# A nanobody on the helical face of a DUF4326 protein

The surface this nanobody covers is largely helical, with acidic and basic side chains around a small hydrophobic patch. It belongs to the target, a DUF4326 domain-containing protein from Methanobacteriaceae. Every structure here, and every gain, loss or tie, is a computed estimate rather than a measurement.

Target sequence: MIEIKKYSKYKGPGEYIGRYNYYYKLKASPLKNPFTGPVNEESKLRLVDKFEKYIKSLPEESEQWKEIRRLQRIYKDKGELTLICWCDPLPCHGEVIKSAILGEIHPKE

Starting nanobody: QVQLQESGGGLVQAGGSLRLSCAASGSSVDDASTTWYRQAPGKQREWVATMRIGGIPYYASSVEGRFTLSRDNAKNTVYLQMNSLKPEDTAVYYCNLWDDDVDYWGQGTQVTVSS

Backbone model:
Amino acid sequence: MIEIKKYSKYKGPGEYIGRYNYYYKLKASPLKNPFTGPVNEESKLRLVDKFEKYIKSLPEESEQWKEIRRLQRIYKDKGELTLICWCDPLPCHGEVIKSAILGEIHPKE
Amino acid sequence: QVQLQESGGGLVQAGGSLRLSCAASGSSVDDASTTWYRQAPGKQREWVATMRIGGIPYYASSVEGRFTLSRDNAKNTVYLQMNSLKPEDTAVYYCNLWDDDVDYWGQGTQVTVSS
């Protein structure tokens, strides 16, 4: 099972997929969503789509796909994986990362 | 050139059903986000539902459980099935396709729900 949890509401183990955060000493993930936009549900859906197209445009050798493969191996080995983000309400770019880990999204050929 | 054609609007009694269609040409609905908006006279445009790329649907709370998105990739068409219609659902419904930061709009289809 792959779950997506908000940092503000989750204190357990997992893999951070968000941006740099000074206050919580969180290093930016290679899988952070680099796109920003207005704070409403429809705009957030567009940021998720932007992230999906971005991930699909990257080659297998990219930092992003290397990190996806690292997460895929963790999931294969443990049967579970928790992704941790700051993503305001659903939907979140973590959904794209989950799809990539499950083999539903592929790098650029 | 991307073009969108909405259809399926009309007059229906409260509690009835309609199915709206948004047929696209010049872009694939599978590779873009398709959104339904609605606008009643004198009101701001309201987000209704979005089918994200990959076919994942999301709904505004006012329509969740009553409206359903579906997609037919062979016809390059997104459908909005509207059940349990209420007079407050009366509006012009617009299809939007968002692809590579560009918005494409249809001309809209009128939905009128009588009490």
């Amino acid at each position: 099972m792959i779950e997506i949890k908000k940092y503000s509401k989750y204190k357990g183990p997992g893999e951070y997929i968000g941006r740099y955060n000074y206050y919580y000493k969180l290093k930016a993930s290679p899988l952070k969503n680099p796109f920003t936009g207005p704070v409403n549900e429809e705009s957030k859906l567009r940021l998720v789509d932007k992230f999906e197209k971005y991930i699909k445009s990257l080659p297998e050798e990219s930092e992003q796909w290397k990190e996806i493969r690292r997460l895929q191996r963790i999931y294969k080995d443990k049967g579970e994986l928790t992704l941790i983000c700051w993503c305001d309400p659903l939907p979140c770019h973590g959904e794209v990362i989950k799809s990539a880990i499950l083999g539903e999204i592929h790098p650029k050929e | 050139q991307v073009q969108l054609q909405e259809s399926g609007g009309g007059l229906v009694q409260a509690g009835g059903s309609l199915r709206l269609s948004c047929a696209a040409s010049g872009s694939s609905v599978d590779d873009a986000s398709t959104t339904w908006y609605r606008q009643a006279p004198g009101k701001q445009r309201e987000w209704v539902a979005t089918m994200r790329i990959g076919g994942i649907p999301y709904y505004a709370s006012s329509v969740e459980g009553r409206f359903t998105l579906s997609r037919d990739n062979a016809k390059n068409t997104v459908y909005l099935q509207m059940n349990s219609l209420k007079p407050e659902d009366t509006a012009v419904y617009y299809c939007n396709l968002w692809d590579d930061d560009v918005d494409y709009w249809g001309q809209g289809t009128q939905v009128t729900v009588s009490s």

Residues are numbered sequentially along each chain, not by an antibody scheme. Each mutant carries one replacement in the binder and is compared with the incumbent, the best design so far.

## Polar contacts from CDR2 and CDR1

Problem. Does Y58T, in CDR2, do anything to predicted binding?

Solution. Yes, it weakens it greatly. The tyrosine rests against target L45 and P91 and hydrogen-bonds to target E95. With threonine, no reliable complex emerges, so the contacts cannot show which change matters. The starting design remains the incumbent.

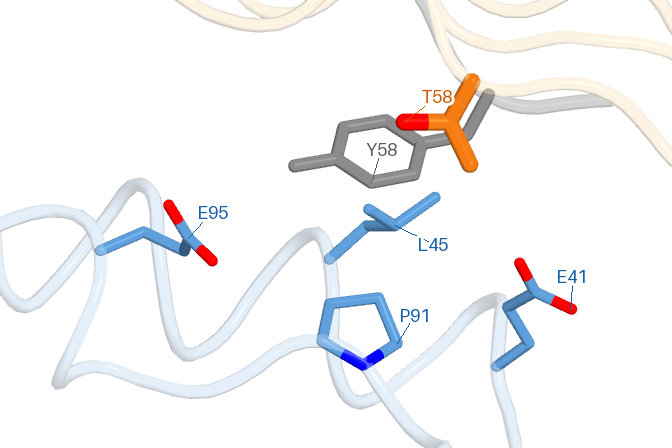
Y58T beside target E41, L45, P91 and E95, with the old side chain gray, the new one orange and target residues blue. These views use one predicted model apiece and draw its polar contacts as dashes; the discussion ignores those that don't recur across predictions.

Problem. Explain whether S33V, in CDR1, gains or loses predicted affinity.

Solution. It loses a great deal. Serine hydrogen-bonds to target D49, whereas the valine mutant has no dependable placement. A branched hydrocarbon cannot donate that bond and probably makes a poor neighbour for a carboxylate.

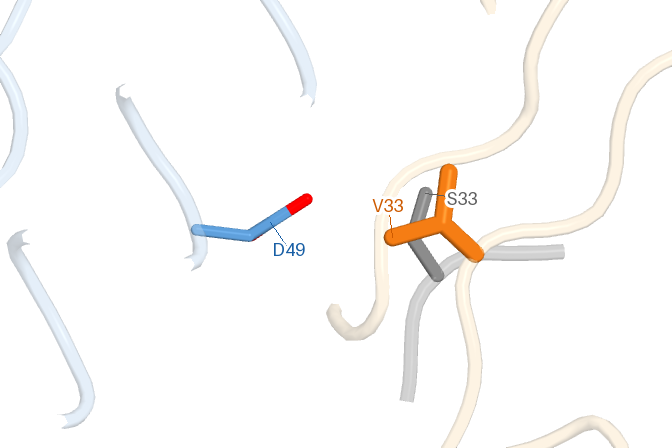
S33V beside target D49.

## CDR3 and the target's basic patch

Problem. In the model, does D101K tighten or loosen the complex?

Solution. Neither; it is about unchanged. The salt bridge to target K50 goes, and the new lysine finds no lasting partner. Binder D100 pairs with K50 instead, perhaps compensating, and binder W47 meets target L45. The links from binder D99 and D100 to target K53, and from binder Y58 to target E95, also lapse. Ties leave the incumbent in place.

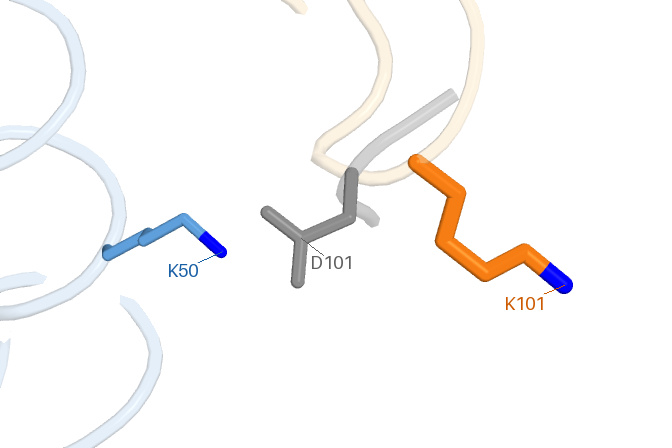
D101K beside target K50.

Problem. Is D100E predicted to make a better binder?

Solution. No, it is much the same. Both acids form a salt bridge with target K53, whose flexible side chain presumably accommodates the extra methylene.

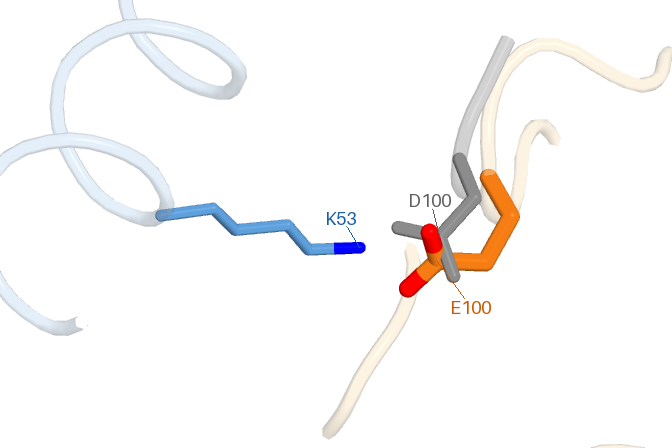
D100E beside target K53.

Problem. Does W98D have any effect on predicted binding?

Solution. Yes, it weakens it sharply. The tryptophan lies against target R46 and K50, and with aspartate the model cannot settle on a complex. Although an acid complements their charges, their long stems may need a broad surface to rest on.

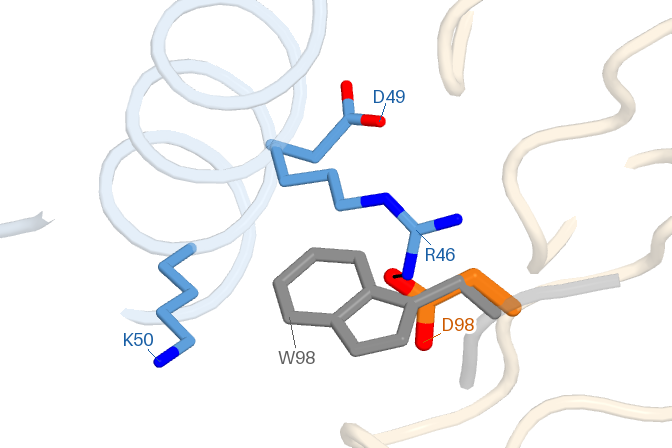
W98D among target R46, D49 and K50.

Problem. Explain whether W98R gains or loses affinity in the model.

Solution. It loses heavily, leaving no trustworthy arrangement. Arginine is long, but it brings positive charge to target R46 and K50. Since either charge fares badly here, losing the aromatic ring is the likeliest shared cause.

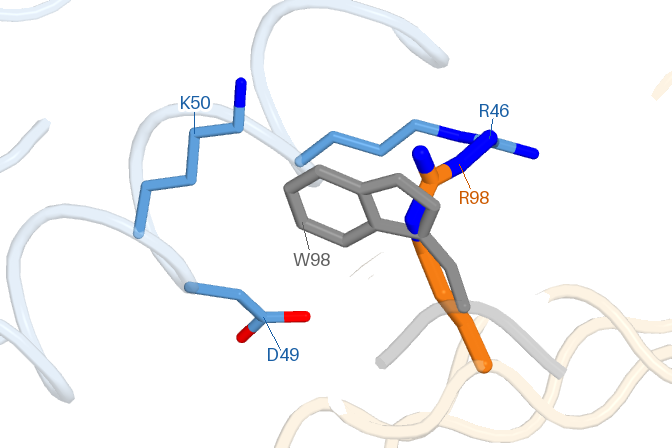
W98R among target R46, D49 and K50.

Problem. Does D101E tighten or loosen the modelled complex?

Solution. Neither, to any clear degree. Glutamate keeps the salt bridge to target K50 and also leans against it, while binder Y58 loses its hydrogen bond to target E95. With lysine tolerated too, this position appears permissive.

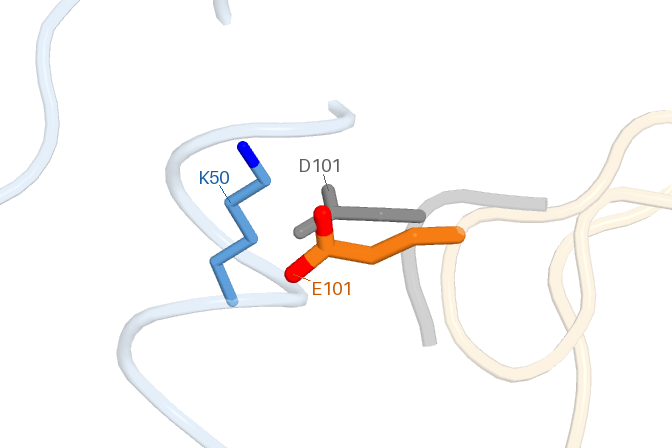
D101E beside target K50.

## Along the target's main contact helix

Problem. Does R52L, in CDR2, make a better binder by prediction?

Solution. No, a worse one. Arginine lies across target L45, V48 and D49 and forms salt bridges with D49 and E52. Leucine keeps only the hydrophobic contacts with L45 and V48. Binder I53 also lets go of target D49, and binder D31 loses its backbone bond to target K53. New contacts from binder S33, Y37 and W47 apparently cannot make up for this.

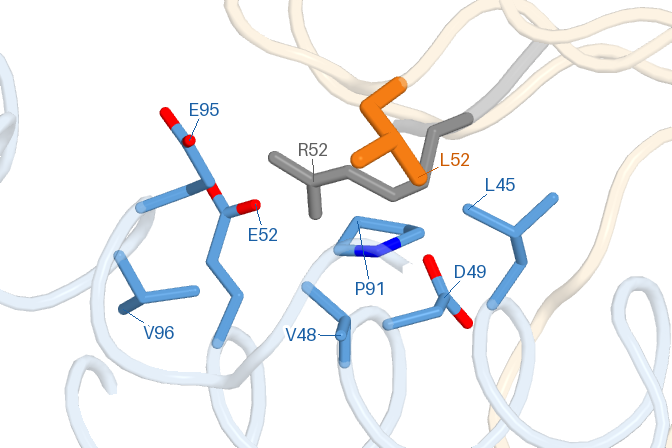
R52L with target residues including L45, V48, D49 and E52.

Problem. Does N96E, in CDR3, alter predicted binding at all?

Solution. Yes, it weakens it. Asparagine's hydrogen bond to target R46 becomes a salt bridge, but the new carboxylate also sits near target E42. That repulsion may outweigh the attraction. Binder Y58 loses its bond to target E95 as well.

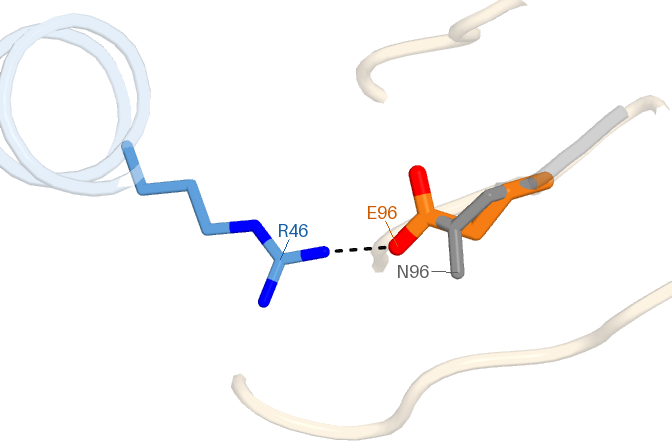
N96E beside target R46.

Problem. Explain whether R52S is expected to gain or lose affinity.

Solution. It is expected to lose a great deal, and its position on the target becomes uncertain. Serine offers neither arginine's charge for target D49 and E52 nor leucine's bulk for target L45 and V48, which may explain the larger drop.

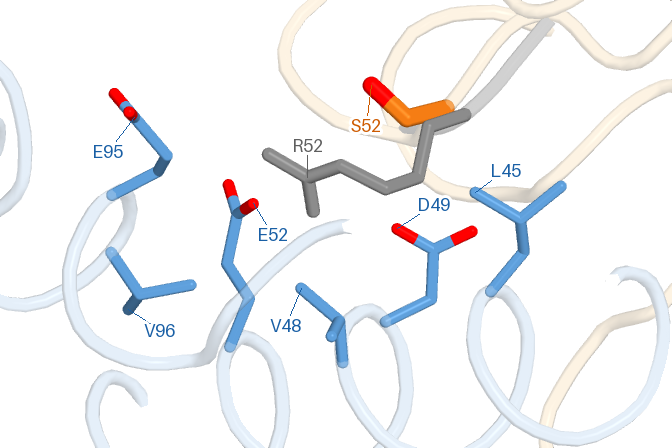
R52S with target residues including L45, V48, D49 and E52.

Problem. Does D31W, in CDR1, tighten or loosen the computed complex?

Solution. Neither. The hydrogen bond to target K53 comes from the binder's backbone, so it survives. The ring adds contact with target K53 and K56, while binder Y58 releases target E95, with no clear net benefit.

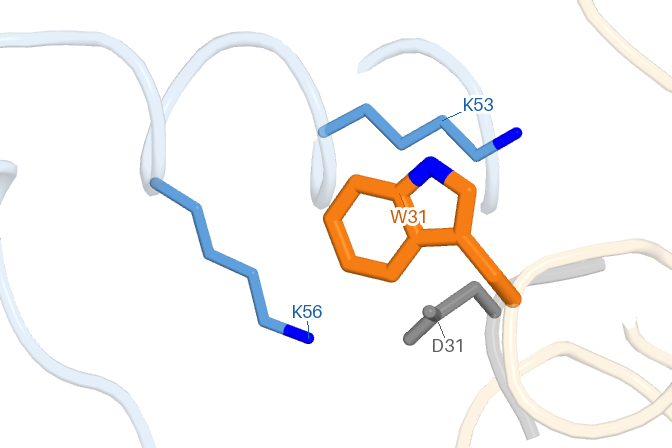
D31W beside target K53 and K56.

Problem. Is the R52K mutant a better binder in the model?

Solution. No, a far worse one, with no credible docked structure. Positive charge alone is evidently insufficient. Arginine's reach and broad guanidinium group probably let it span target D49 and E52 as lysine cannot. The contacts do not explain why lysine fares worse than leucine.

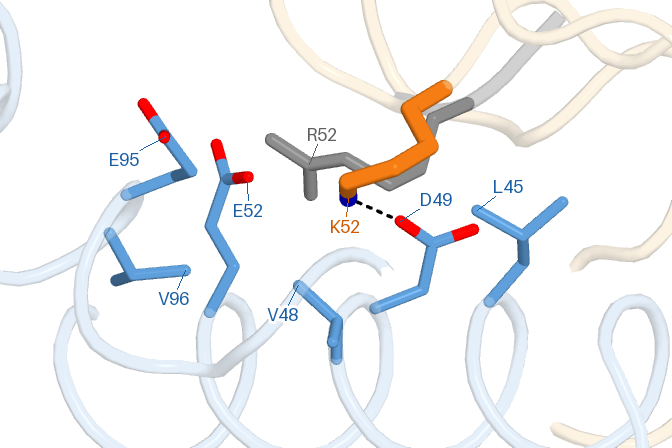
R52K with target residues including L45, V48, D49 and E52.

Problem. Does D99E, in CDR3, do anything to predicted binding?

Solution. Not really; it is neutral. Aspartate forms a salt bridge with target K53, which glutamate only grazes. This pairing seems dispensable, perhaps because binder D100 serves the same lysine.

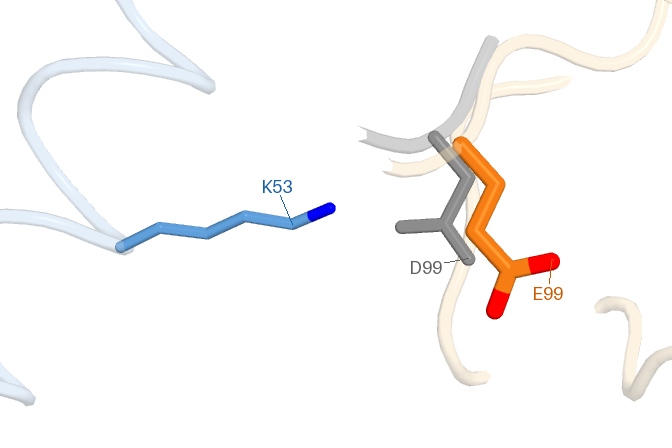
D99E beside target K53.

Problem. Explain whether Y58N gains or loses predicted affinity.

Solution. Neither; predicted affinity is roughly conserved. Asparagine stays against target L45, now joined by binder W47, but gives up target P91 and E95. The ring and its hydrogen bond therefore seem optional. Threonine's poor result might reflect its branching near the backbone, though the contacts do not settle this.

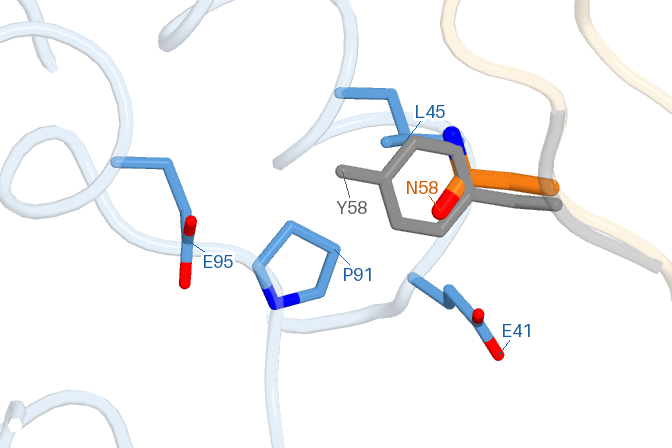
Y58N beside target E41, L45, P91 and E95.

Problem. In the model, does S33I tighten or loosen the complex?

Solution. It loosens it, though less than valine does. Isoleucine presses against target R46 and D49 but cannot hydrogen-bond to D49. The links from binder Y58 to target E95 and binder D100 to target K53 also go. Both replacements suggest that this site prefers a small polar group.

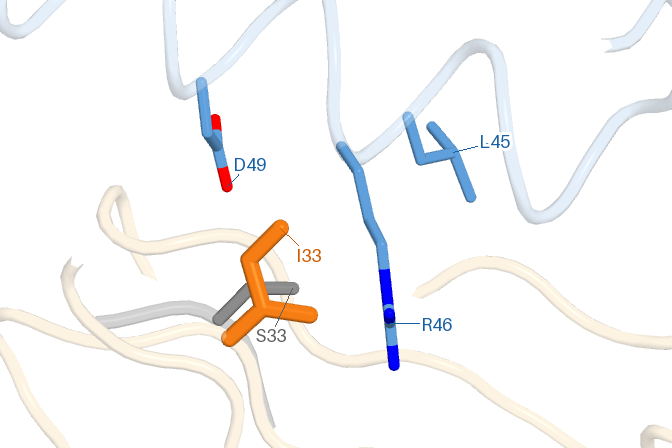
S33I among target L45, R46 and D49.

## The rim of the interface

Problem. Is I56K, in CDR2, predicted to make a better binder?

Solution. Yes, it is. Isoleucine has no persistent contact with the target, whereas lysine reaches target E95 and forms a salt bridge. Binder W47 also settles against target L45. The gain plausibly comes from giving an idle position a complementary charge. This mutant becomes the incumbent.

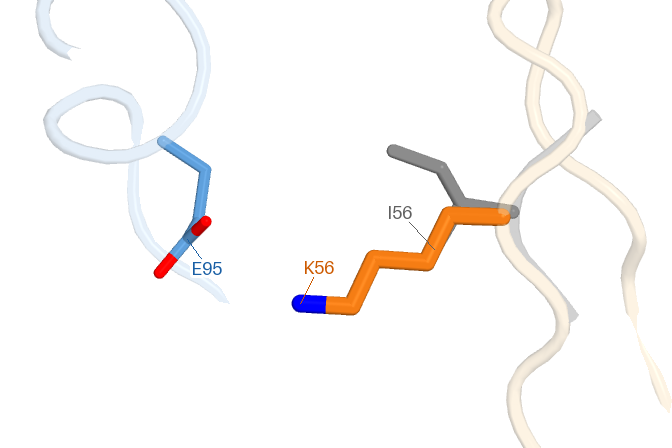
I56K beside target E95.

Problem. Does adding G54S, also in CDR2, change predicted binding?

Solution. Yes, it strengthens it. Glycine makes no regular contact, and serine only brushes target E52. Elsewhere, binder D31 gains a salt bridge to target K53, while binder Y58 leaves target P91. Serine's own contact hardly explains the gain; it may act by restraining the loop. The new incumbent carries both I56K and G54S.

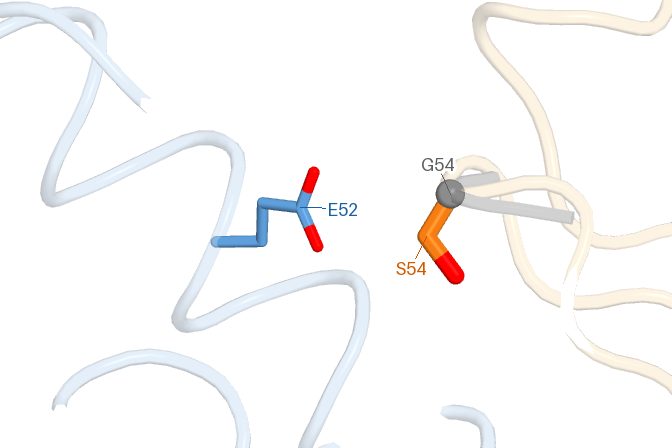
G54S beside target E52.

Problem. Explain whether D103P, in CDR3, gains or loses predicted affinity against this incumbent.

Solution. It loses affinity in the model. Aspartate's salt bridge to target R46 disappears, and proline makes no sustained contact. Binder N96 also releases R46, binder D99 loses target K53, and binder R52 no longer rests on target D49. New contacts from binder S33 and Y58 do not appear to compensate. Lost charge and a constrained backbone may both contribute, and the incumbent stands.

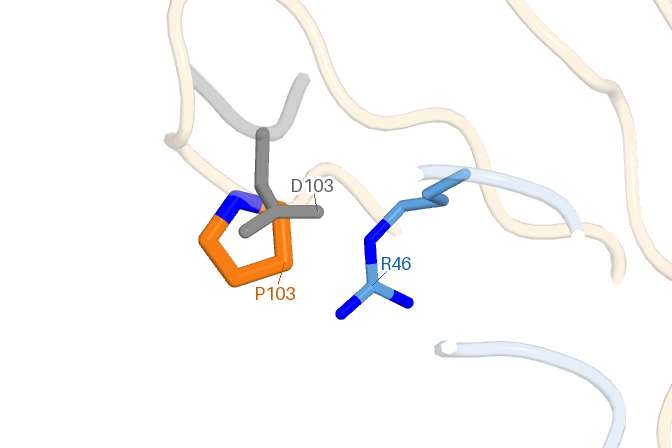
D103P beside target R46.

## What this surface asks of a binder

The best design overall carries G54S and I56K and is predicted to bind far better than the start, with a confidently modelled interface.

Final nanobody: QVQLQESGGGLVQAGGSLRLSCAASGSSVDDASTTWYRQAPGKQREWVATMRISGKPYYASSVEGRFTLSRDNAKNTVYLQMNSLKPEDTAVYYCNLWDDDVDYWGQGTQVTVSS

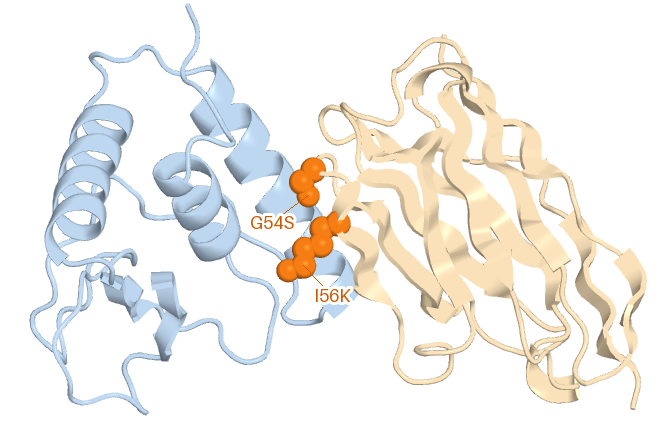
The whole final complex, with the target pale blue, the binder pale orange and the side chains that differ from the start as orange spheres.

The predictions favor a core built around target L45 to K53. Binder position 52 wants arginine, covering target L45 and V48 while pairing with D49 and E52. Position 33 wants a small hydrogen-bond donor for target D49, and position 98 a broad aromatic side chain against target R46 and K50. Target R46 is also best served, among the options tried, by neutral asparagine at binder position 96 and aspartate at 103. Binder Y37, W47, T50 and I53 contribute further contacts, but their preferences are untested.

At the rim, the predictions favor lysine at binder position 56, facing target E95, and serine at 54. Positions 31, 99, 100 and 101 tolerate the replacements tried without clear gain, and 58 accepts tyrosine or asparagine.

They disfavor branched hydrophobic residues at binder position 33, leucine, serine or even lysine at 52, threonine at 58, either charge at 98, and proline at 103. They also argue against an acid at 96, where a salt bridge to target R46 comes with a like charge beside target E42.